# Sequence variants of a minibinder against a DUF6894 protein

The target is a DUF6894 domain-containing protein from Pseudomonadota, possibly just one domain of it.

Target sequence: MPRYFFNVHNLGPDTDVQGEDLPDDEAAWREATVYAGELFKDVDGKLRPGQEWTLEVTDEAGNSIFNIHISTKNKK

Starting binder sequence: SKQRLTLNINVGDYELRIIIFTKDLKRLLPRIRRIGMRLIAVLAEKEGISEEDVKKAEAQLVAQVEEAARQN

Predicted complex (target, then binder):
Amino acid sequence: MPRYFFNVHNLGPDTDVQGEDLPDDEAAWREATVYAGELFKDVDGKLRPGQEWTLEVTDEAGNSIFNIHISTKNKK
Amino acid sequence: SKQRLTLNINVGDYELRIIIFTKDLKRLLPRIRRIGMRLIAVLAEKEGISEEDVKKAEAQLVAQVEEAARQN
């Protein structure tokens, strides 16, 4: 079963060394969608307006399946 | 890592920017829309954004995703 890694950058050094066994890339996309929302919600001081972070999903070979860069800015 | 989509969404007094790099953007547009909607909701909850501004932000997201769909 393919293994995928969910690496989060700019919220501290966080490399996913365990990974997660998922049936295909589409399943990895679904998990990334949920995880990105949870990371954005779970900001006890780590993700504030004016900060940015990246969620990267890779397979075992290190191929980047996708990258999502998220930031917010107070327009004032 | 060949395709790039940038979404810029005004959520009240905030700008939410989402940049996606992927090899299969067309397949991911429904997921990107879901991510955008969830992020708008989270930001609105955290910052007390009005329902009117949330609806405007959601409309912006939909319009930008639909534009991306037409281009791919």

All structures and binding outcomes here are computed predictions, with no measurements behind them.

## I35L

Q: Ile35, in the binder's first helix, rests against target Thr33 and Ile68. Does switching to its isomer leucine matter?

A: Predicted binding is stronger, and I35L is carried forward. Leu35 has the same partners, so its different branching may simply fit them better. Elsewhere, binder Lys2 gains a hydrogen bond to target Ser64.

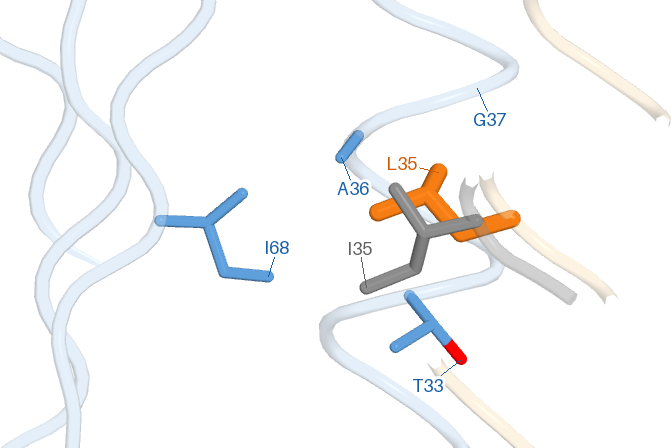
I35L, with the old side chain gray, the new one orange, and target Thr33, Ala36, Gly37 and Ile68 blue. Here and below, any dashes link polar atoms that lie close in one sampled model; the text follows the consensus of the predictions, so the two can differ.

## E15Y

Q: On the binder's second strand, Glu15 pairs backbones with target Lys73 and touches Lys75. What does tyrosine do here?

A: Predicted binding is about the same, so Glu15 stays. Tyr15 keeps both contacts, suggesting that backbone pairing matters more than charge here.

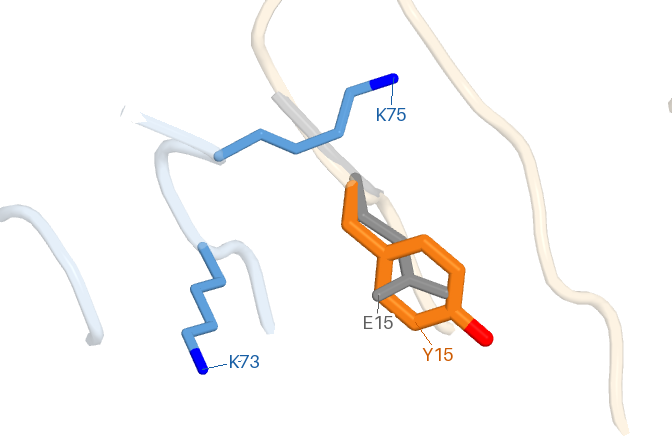
E15Y beside target Lys73 and Lys75.

## V42I

Q: Binder Val42 meets Phe40 and Lys41 of the target, helix against helix. How does isoleucine compare?

A: It gives stronger predicted binding and is kept. Ile42 also reaches target Gly37, probably filling space left by glycine's lack of a side chain. Binder Leu16 now touches target Phe40.

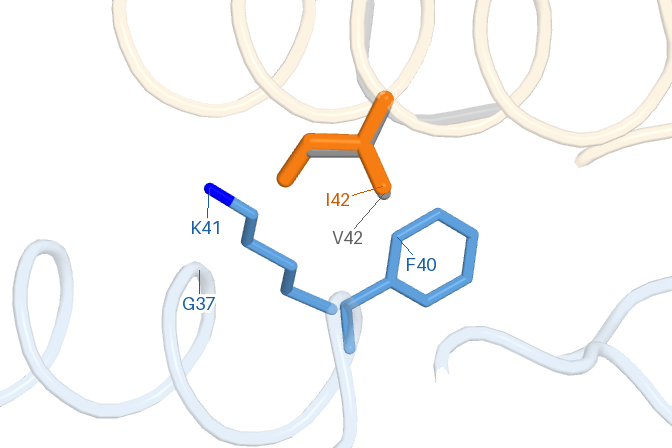
V42I with target Gly37, Phe40 and Lys41.

## Y14W

Q: Tyr14, on the binder's second strand, leans on target Asn74. What happens with tryptophan?

A: Predicted binding hardly moves, and tyrosine remains. The larger ring adds target Pro49, Thr72 and Lys73, while salt bridges shift elsewhere. Extra contacts alone are evidently not enough.

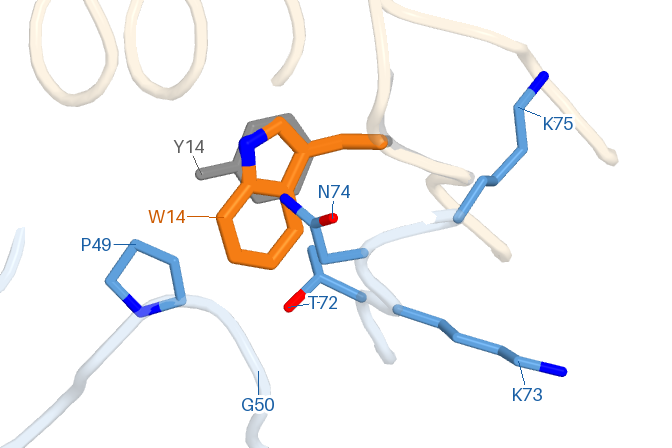
Y14W among target Pro49, Gly50 and Thr72 through Lys75.

## I20V

Q: Binder Ile20 lies against target Ile68, strand beside strand. Does trimming it to valine change anything?

A: The mutant is about level with the best design so far in predicted binding and is set aside. Val20 only grazes target Asn67 and Ile68. New contacts, from binder Leu28 to target Phe66 and binder Lys46 to target Lys41, may compensate.

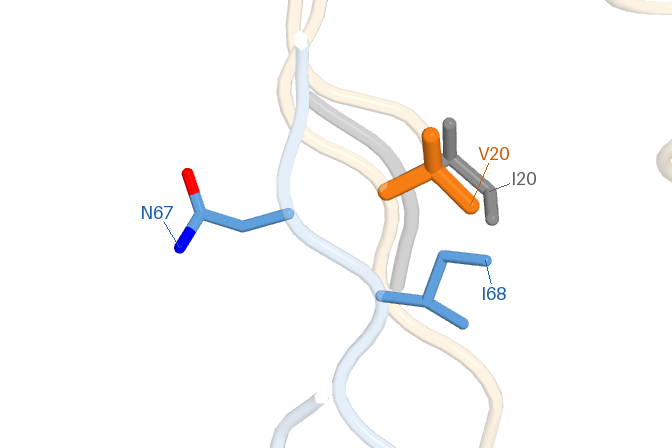
I20V near target Asn67 and Ile68.

## K46A

Q: Lys46 of the binder's helix just brushes target Lys41. What follows from shortening it to alanine?

A: Little changes in predicted binding, and lysine stays. Ala46 has no lasting target contact, and the binder's contacts around target Trp29 rearrange. The lysine seems to contribute little in this design.

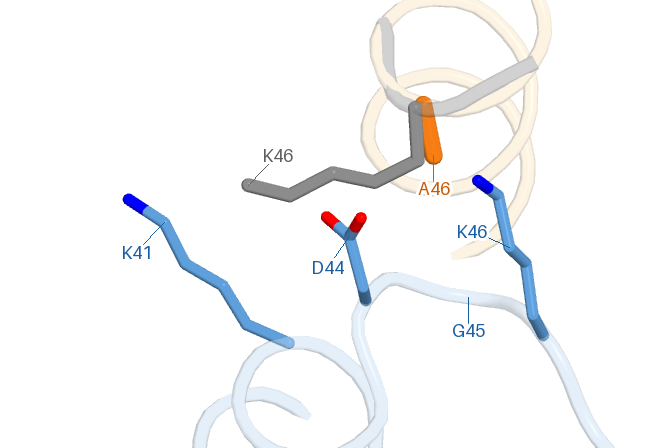
Binder K46A with the target's Lys41, Asp44, Gly45 and Lys46.

## D24E

Q: Asp24, in a binder loop, touches target Trp29. How does the longer glutamate fare?

A: With similar predicted binding, it is not adopted. Glu24 preserves both the charge and the contact, so the extra length appears unimportant.

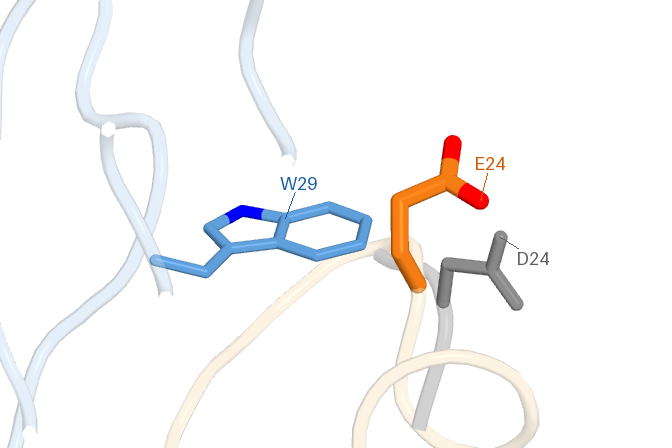
D24E next to target Trp29.

## I42Y

Q: Binder Ile42 covers target Gly37, Phe40 and Lys41. What if it becomes tyrosine?

A: Predicted binding is weaker, so Ile42 stays. Tyr42 touches the same residues, which leaves the loss unexplained by contacts. Since isoleucine outdoes both valine and tyrosine, the site probably suits an aliphatic side chain of intermediate size.

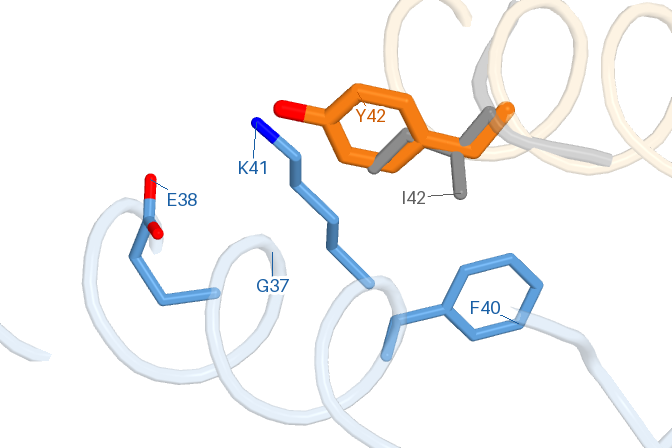
I42Y against target Gly37, Glu38, Phe40 and Lys41.

## R17T

Q: Arg17, on the binder's second strand, hydrogen-bonds to target Ser71, backbone to backbone. What is the effect of threonine?

A: Predicted binding is essentially unchanged, and arginine is retained. Thr17 makes the same bond, which needs no particular side chain, though binder Leu16 loses touch with target Phe40.

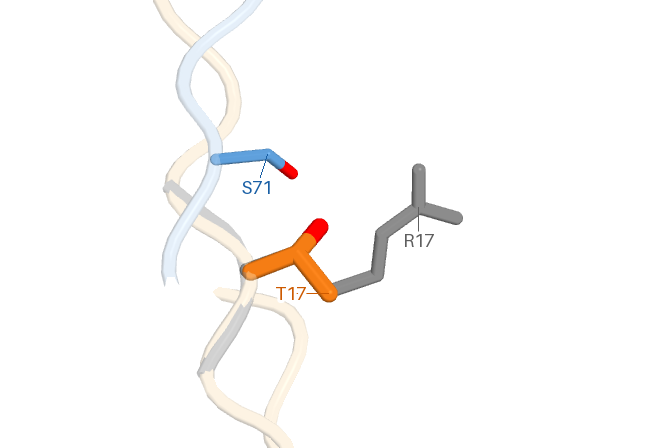
R17T opposite target Ser71.

## F21E

Q: Further along that strand, binder Phe21 pairs backbones with target Asn67 and also rests against it. How does glutamate compare?

A: The two are comparable in predicted binding, so Phe21 remains. Glu21 gives up the packing but holds the backbone bond, likely the more important contact. Binder Asp13 also gains a salt bridge to target Lys76.

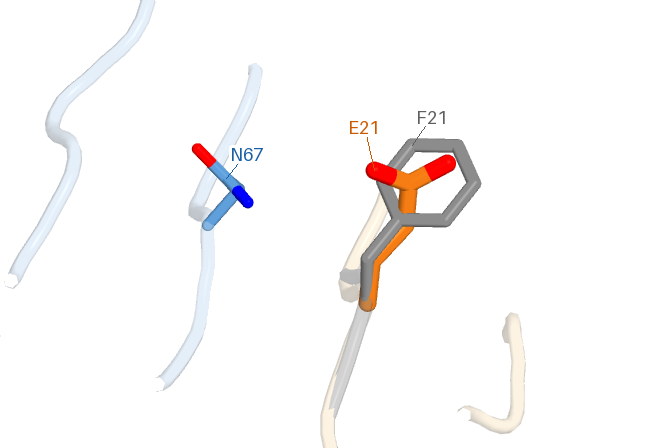
F21E alongside target Asn67.

## N10P

Q: Asn10, on the binder's first strand, hydrogen-bonds to target Lys75. What does proline bring?

A: Weaker predicted binding results, and the mutation is dropped. Pro10 loses the bond and only skims Lys75. Lacking a backbone NH, proline may also disturb the strand.

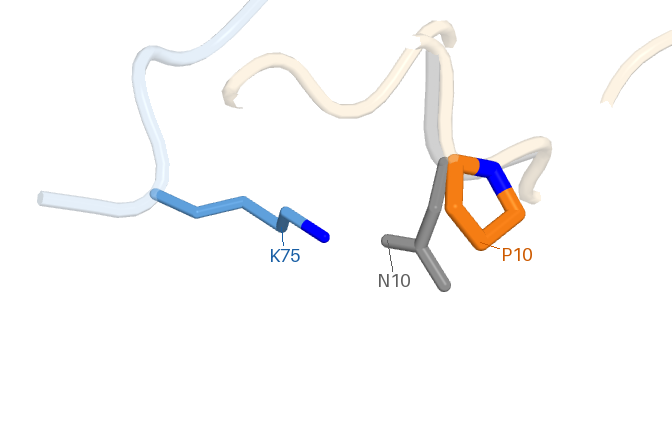
N10P near target Lys75.

## L39I

Q: From the binder's helix, Leu39 contacts target Phe40 and Ile70. Does isoleucine make a difference?

A: Predicted binding weakens, so leucine stays. Ile39 keeps both partners, but binder Leu16 loses its contact with target Phe40. Branching nearer the backbone may suit the helix or this hydrophobic cluster less well.

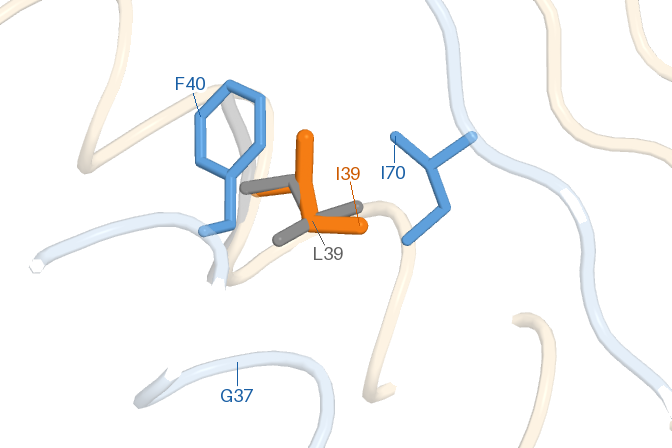
L39I with target Gly37, Phe40 and Ile70.

## I18K

Q: Ile18, on the binder's second strand, makes only glancing contact with target Ile68 and His69. What happens with lysine?

A: Predicted binding is far weaker, and the mutant is discarded. Lys18 actually makes more contact, lying against target Ile68 and Ile70. The likely cost is burying a charge among hydrophobic side chains that cannot replace its surrounding water.

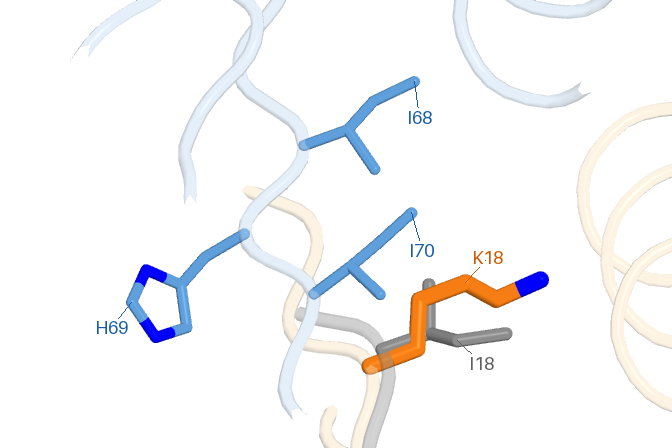
I18K beside target Ile68, His69 and Ile70.

## L28V

Q: Leu28, early in the binder's helix, sits against target Trp29. How does the smaller valine do?

A: This mutant has stronger predicted binding and becomes the best design so far. Val28 still touches Trp29, which gains binder Ile20 and Thr22 as neighbours and loses binder Asp24 and Arg27. The shorter side chain may let the ring settle nearer the binder's strand.

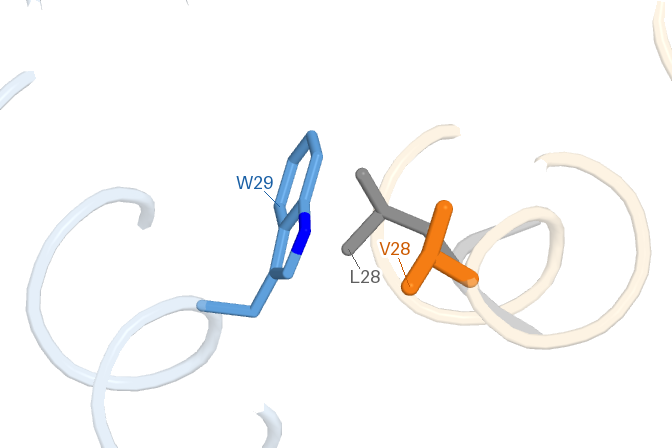
L28V against target Trp29.

## K2M

Q: Lys2, in a binder loop, hydrogen-bonds to target Ser64 and nestles against Ser64 and Ile65. What does methionine change?

A: Predicted binding holds roughly steady, and Lys2 stays. Met2 loses the hydrogen bonds and lightly brushes target Ser64 through Asn67. Those bonds may be worth little because water can replace them.

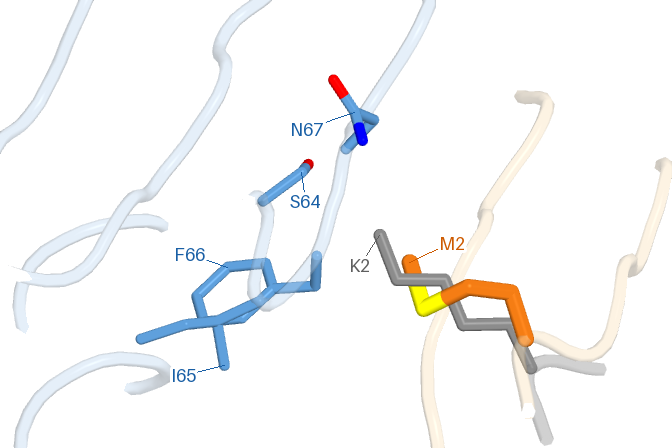
K2M with target Ser64, Ile65, Phe66 and Asn67.

## E47K

Q: Glu47, late in the binder's helix, has no consistent target contact. What does reversing its charge do?

A: Predicted binding becomes stronger, and E47K is kept. Lys47 forms a salt bridge with target Asp44, as does binder Lys46. The mutation plausibly turns repulsion between acidic groups into attraction.

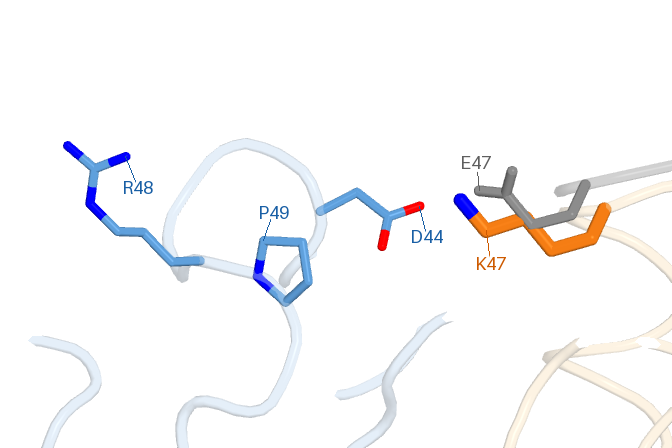
E47K near target Asp44, Arg48 and Pro49.

## L28V/I35L/V42I/E47K

The best design overall combines these four mutations, and its predicted binding is far stronger than that of the starting binder, with a confidently modelled interface.

Final binder sequence: SKQRLTLNINVGDYELRIIIFTKDLKRVLPRIRRLGMRLIAILAEKKGISEEDVKKAEAQLVAQVEEAARQN

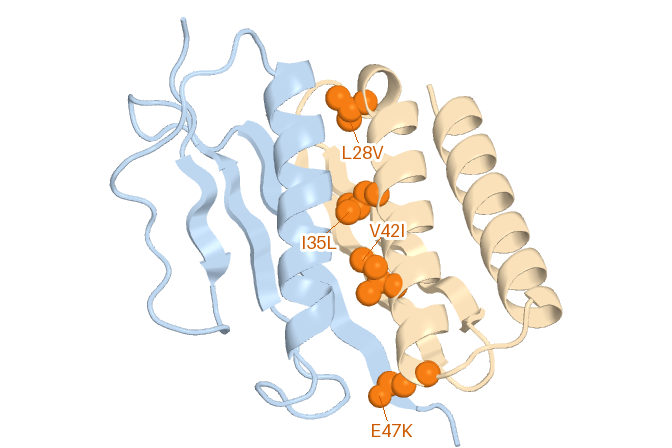
The final complex, with the target pale blue, the binder pale orange, and side chains that differ from the start as orange spheres.

## What this target wants from a binder

The predictions favor a strand paired with the target's own, through backbone hydrogen bonds from binder residues 13, 15, 17, 19 and 21 to target Lys75, Lys73, Ser71, His69 and Asn67. Positions 15, 17 and 21 each tolerate the quite different side chain tried there.

Alongside it, they favor a helix with closely fitted aliphatic side chains: Val28 at target Trp29, Leu35 at target Thr33 and Ile68, Leu39 at target Phe40 and Ile70, and Ile42 at target Gly37, Phe40 and Lys41. Shape appears to count, since leucine outperforms isoleucine at both 35 and 39. Lysine at binder position 47 complements target Asp44.

The predictions argue against proline at binder position 10, a bulky tyrosine at 42 and, most of all, lysine at 18, where a hydrophobic side chain seems needed despite its slight contact with the target.